Biochemist: The target is a bacterial YCII-related domain-containing protein: MKYTILIYESESDFKARTDEGRKAAYWGAYRAYTTALREAGVMTGGAALQPPHAGTTVRQRDGKRHVQDGPYAETKEQLGGFYEIDVPDLDTALQWAARCPAAAHGSVEVRPNLVM

The starting design is a 76-residue minibinder: SNLSYDELITKTLVKATRVYLAENIAFAREEIANGDPSAEENIHDTFRAAFAFAPELIDQYRPVEEELLRLVEESQ

Where do they meet?

Structural biologist: The binder's first two helices cover a mostly helical, alanine-rich surface that includes target Trp96 and Arg99, and its third helix also reaches that arginine. All structures and outcomes here are computed predictions, with nothing measured experimentally.

Biochemist: The first candidate gives the binder valine in place of Thr12 and threonine in place of Ala52. What happens?

Structural biologist: Predicted affinity is far higher, making this the current lead. In helix 1, Val12 keeps threonine's contacts with target Ala36, Glu39 and Ala40 and adds Trp96. In helix 2, Ala52 only grazes target Ala104, whereas the larger Thr52 rests against it and Arg99. This candidate alone cannot apportion the credit.

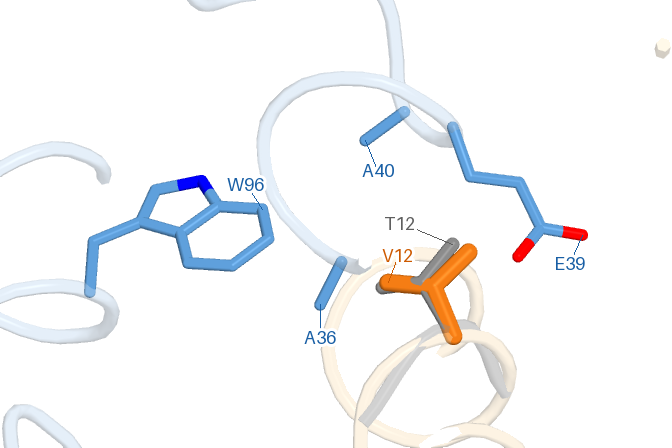
Valine (orange) in place of Thr12 (gray), with target Ala36, Glu39, Ala40 and Trp96 (blue). Only one of the repeated predictions is pictured each time, with dashes for its possible hydrogen bonds; the discussion ignores those that don't recur across predictions.

Biochemist: What if threonine returns in place of Val12?

Structural biologist: The score is about level, so valine stays. Position 12 loses target Trp96, while binder Leu13 gains target Tyr33. This points to Thr52 as the source of the earlier gain, probably by filling space alanine leaves empty.

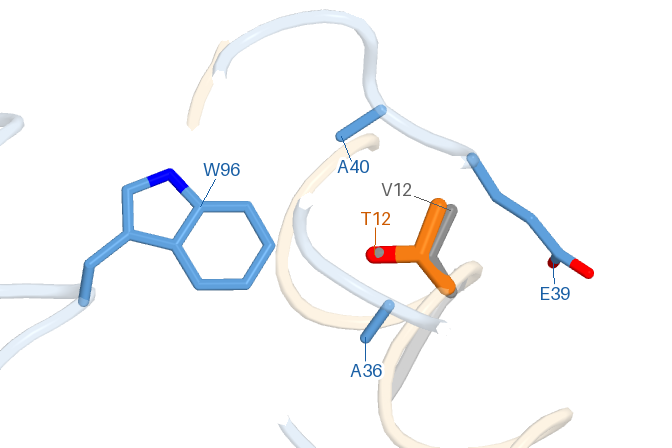
Threonine in place of Val12, with target Ala36, Glu39, Ala40 and Trp96.

Biochemist: And phenylalanine in place of Tyr5, with tryptophan in place of Arg48?

Structural biologist: That candidate is inferior by the score. Either ring at position 5, in helix 1, meets target Pro88 and Thr92. In helix 2, Trp48 keeps target Ala104, hydrogen-bonds to His105 and removes a positive charge near Arg22. These contacts look favorable and leave the decline unexplained.

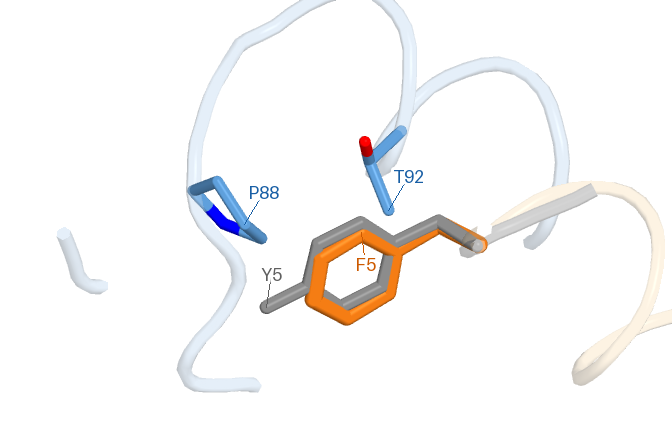
Phenylalanine in place of Tyr5, with target Pro88 and Thr92.

Biochemist: How about tyrosine in place of Ile9 and lysine in place of Asp45?

Structural biologist: Predicted affinity is far lower, and the binder cannot be placed reliably. In the current lead, Ile9 in helix 1 nestles against target Gln95, Trp96 and Arg99, while binder Asp45 in helix 2 forms a salt bridge with target Arg22. Crowding by the ring, charge repulsion or both could be responsible.

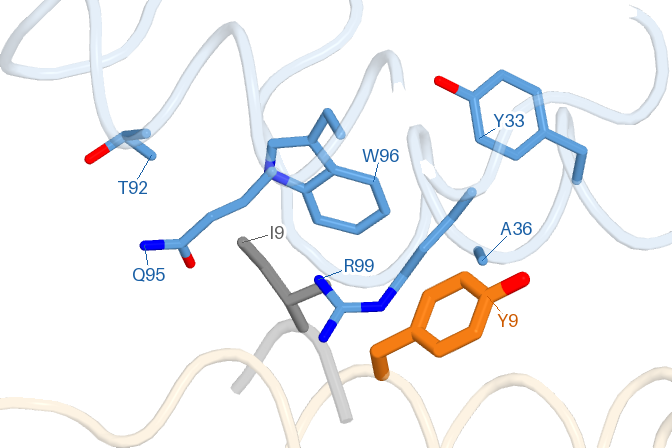
Tyrosine in place of Ile9, with target residues including Gln95, Trp96 and Arg99.

Biochemist: Tryptophan in place of Tyr20?

Structural biologist: It is predicted to bind far more weakly. Tyr20, in helix 1, lies against target Gly28 and Ala29 and hydrogen-bonds to the backbone of Ala25. Tryptophan yields no dependable bound arrangement, perhaps because it is bulkier and lacks the hydroxyl.

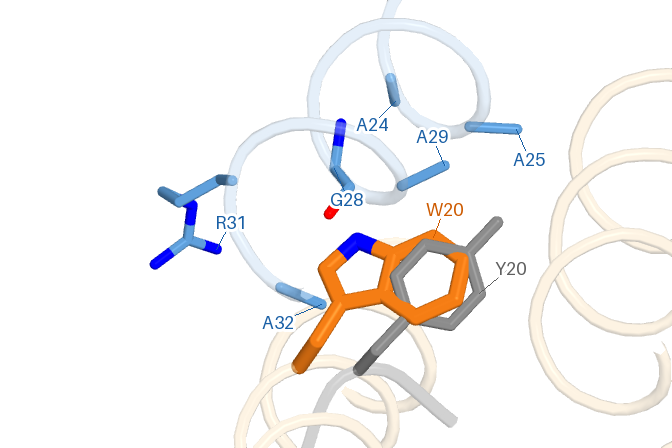
Tryptophan in place of Tyr20, with target residues including Ala25, Gly28 and Ala29.

Biochemist: What does lysine in place of Leu8 do?

Structural biologist: Predicted affinity is lower. Leu8, in helix 1, covers target Ala40, while lysine finds no lasting partner. A charged side chain probably suits that nonpolar spot poorly.

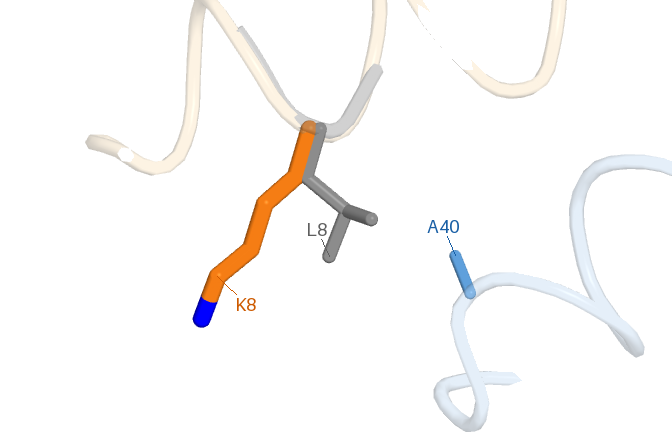
Lysine in place of Leu8, with target Ala40.

Biochemist: And glutamine in place of Arg48?

Structural biologist: Predicted affinity hardly moves, and arginine stays. Both touch target Ala104. Glutamine removes the like charge near target Arg22, so that repulsion seems to cost little.

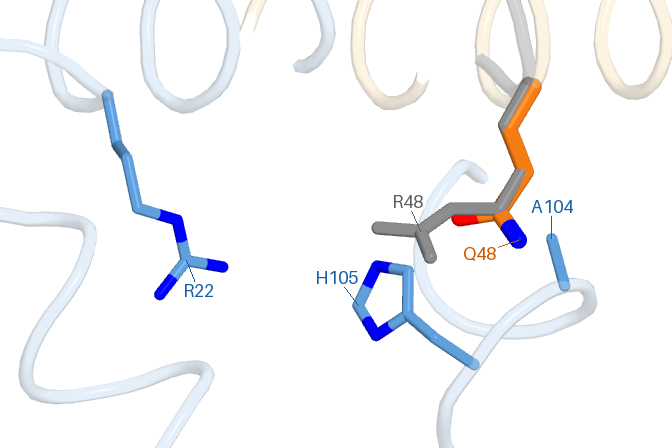
Glutamine in place of Arg48, with target Arg22, Ala104 and His105.

Biochemist: What about tryptophan in place of Phe27, plus isoleucine in place of Thr52?

Structural biologist: By the score, the pair is inferior to the current lead. In helix 1, Trp27 loses phenylalanine's contact with target Ala24. Binder Ile52 still meets target Arg99 and Ala104, but is larger and has no hydroxyl. Either mutation could be to blame.

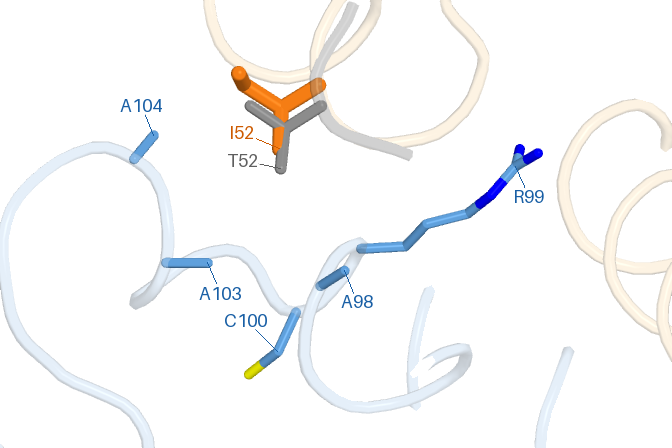
Isoleucine in place of Thr52, with target residues including Arg99 and Ala104.

Biochemist: Glutamine in place of Glu31?

Structural biologist: This candidate is predicted to bind more tightly and becomes the current lead. Glu31, in helix 1, has no stable partner across the interface, whereas glutamine hydrogen-bonds to the backbone of Gly21 in a target loop. Its amide can donate a hydrogen bond, which glutamate cannot, and that plausibly explains the gain.

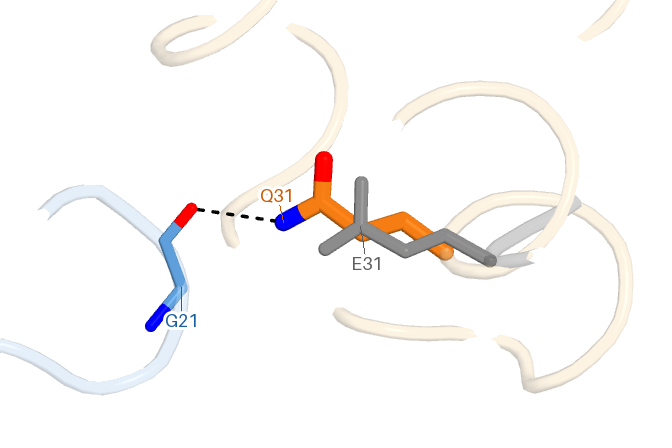
Glutamine in place of Glu31, with target Gly21.

Biochemist: How do serine in place of Asp6 and leucine in place of Tyr20 fare?

Structural biologist: Together they are far inferior by the score. In helix 1, Asp6 hydrogen-bonds to target Gln95, which serine merely brushes. Binder Leu20 touches target Gly28 and Ala32, giving up Ala29 and the backbone bond to Ala25. Losing tyrosine may matter again, though the two effects are not separated.

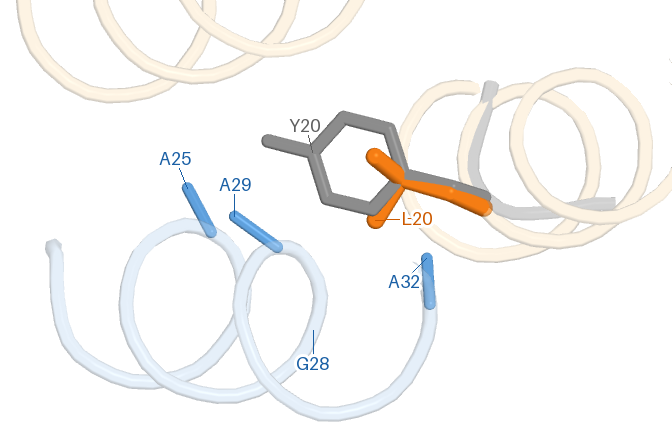
Leucine in place of Tyr20, with target Ala25, Gly28, Ala29 and Ala32.

Biochemist: Asparagine in place of Val12?

Structural biologist: It is predicted to bind more weakly. Asparagine keeps target Ala36, Glu39 and Ala40 but loses Trp96, while binder Leu13 gains target Tyr33. Threonine makes the same trade without penalty, so the cause may be asparagine's greater polarity or its lack of the beta branch that valine and threonine share.

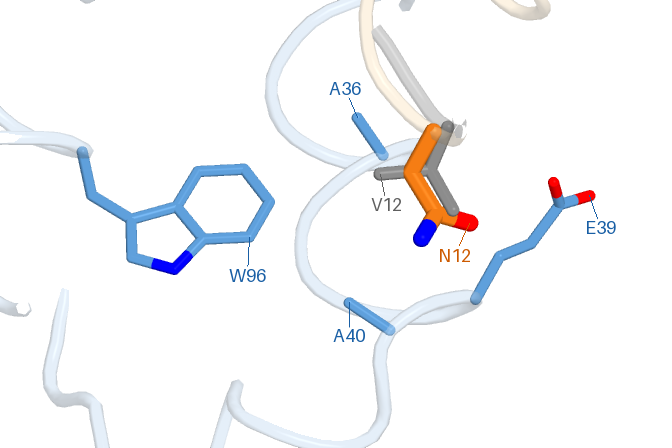
Asparagine in place of Val12, with target Ala36, Glu39, Ala40 and Trp96.

Biochemist: And tyrosine in place of Glu56?

Structural biologist: Predicted affinity is lower. Glu56, in helix 3, forms a salt bridge with target Arg99, while the neutral tyrosine makes no persistent contact. The charge pairing appears to matter.

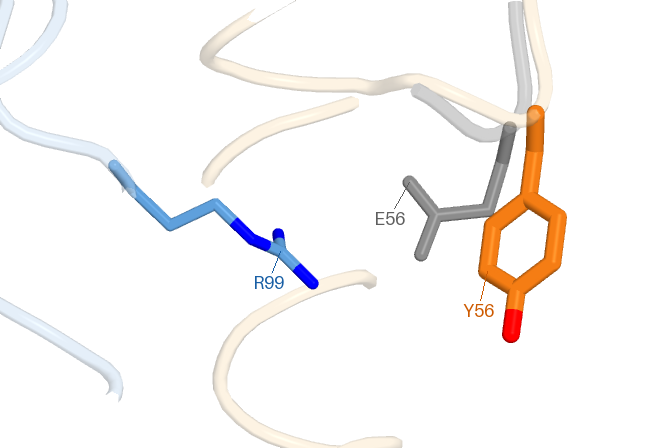
Tyrosine in place of Glu56, with target Arg99.

Biochemist: What about methionine in place of Phe53?

Structural biologist: It is far superior by the score and becomes the current lead. In helix 2, methionine keeps phenylalanine's contacts with target Ala29, Ala32 and Pro101 and its backbone hydrogen bond to Arg99, and also reaches Tyr33. Binder Leu13 gains that tyrosine too, although binder Phe27 loses target Ala24. A flexible nonpolar chain probably fits here better than a rigid ring.

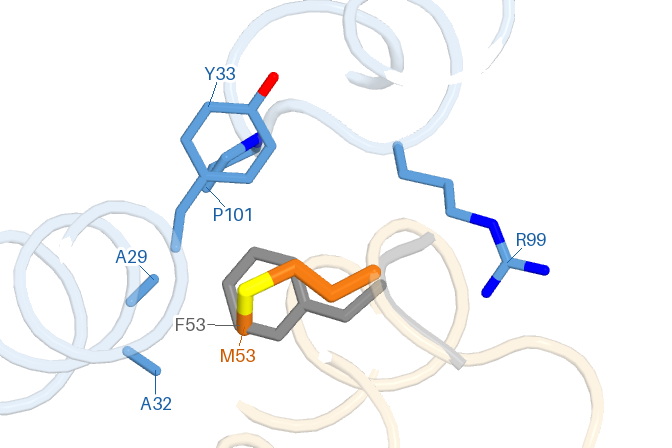
Methionine in place of Phe53, with target Ala29, Ala32, Tyr33, Arg99 and Pro101.

Biochemist: Proline in place of Tyr5?

Structural biologist: The score is essentially unchanged, so tyrosine remains. Proline keeps target Thr92 but loses Pro88, and binder Lys15 settles against target Glu39. Proline may be tolerated because it sits near the start of the helix.

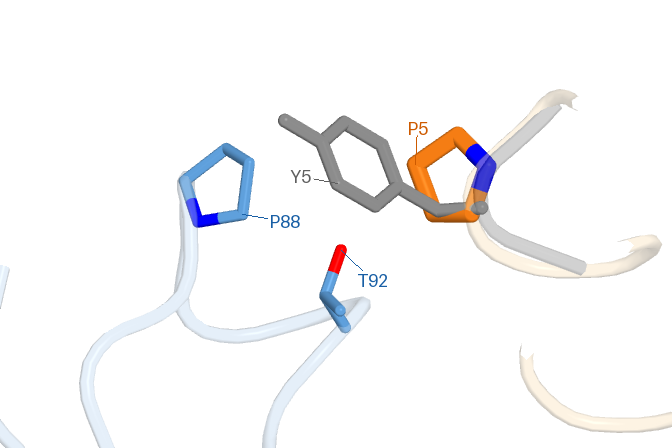
Proline in place of Tyr5, with target Pro88 and Thr92.

Biochemist: How does isoleucine in place of Leu8 compare?

Structural biologist: Predicted affinity is similar, and leucine is kept. Isoleucine only skims target Ala40, and binder Tyr5 loses target Thr92. Considered alongside lysine, this suggests nonpolar character matters more here than exact fit.

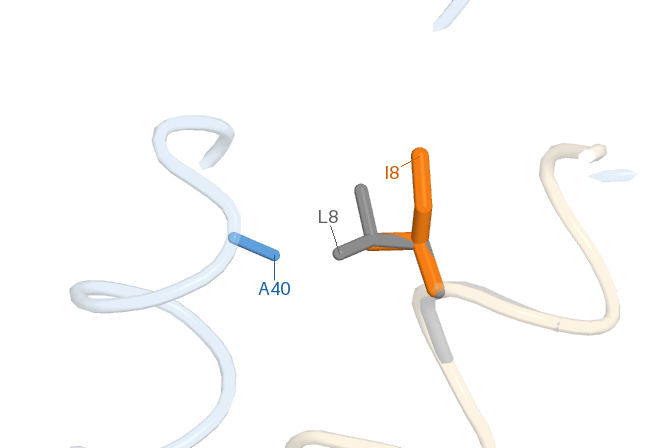
Isoleucine in place of Leu8, with target Ala40.

Biochemist: And asparagine in place of Lys15?

Structural biologist: It is comparable by the score and is not carried forward. Lys15, in helix 1, forms a salt bridge with target Glu39, while asparagine holds no regular contact. That bridge appears dispensable.

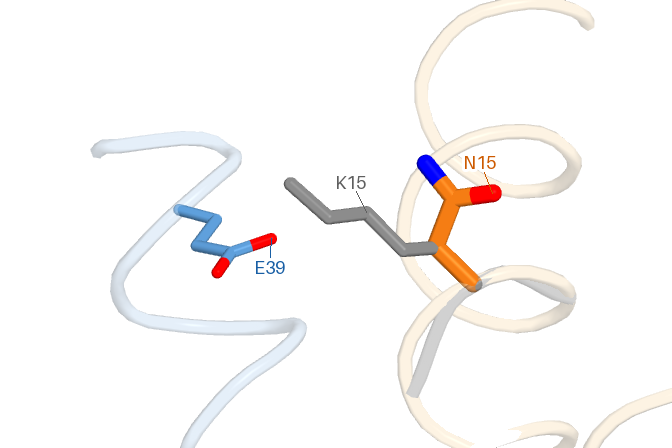
Asparagine in place of Lys15, with target Glu39.

Biochemist: Which design ranks highest overall?

Structural biologist: The one carrying Val12, Gln31, Thr52 and Met53. Its predicted affinity is far higher than the starting design's, and its interface is confidently modelled. Its sequence is: SNLSYDELITKVLVKATRVYLAENIAFAREQIANGDPSAEENIHDTFRAAFTMAPELIDQYRPVEEELLRLVEESQ

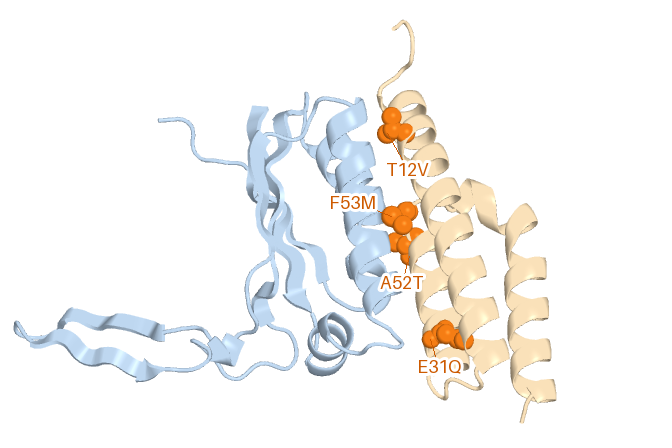
The final complex, with the target pale blue, the binder pale orange and side chains that differ from the start as orange spheres.

Biochemist: So what does this target want from a binder?

Structural biologist: The predictions most clearly favor two residues in helix 2: compact threonine at 52, against target Arg99 and Ala104, and flexible methionine at 53, reaching target Tyr33. Along helix 1, they favor a nonpolar residue at 8, a small beta-branched one at 12, tyrosine at 20 and a hydrogen-bond donor such as glutamine at 31. In helix 3, they favor an acid at 56 facing target Arg99.

Binder Ile9 and Asp45 look worth keeping, though they are only changed together, while positions 5, 15 and 48 each tolerate a substitution. The predictions argue against lysine at 8, asparagine at 12, tyrosine at 56 and especially tryptophan at 20.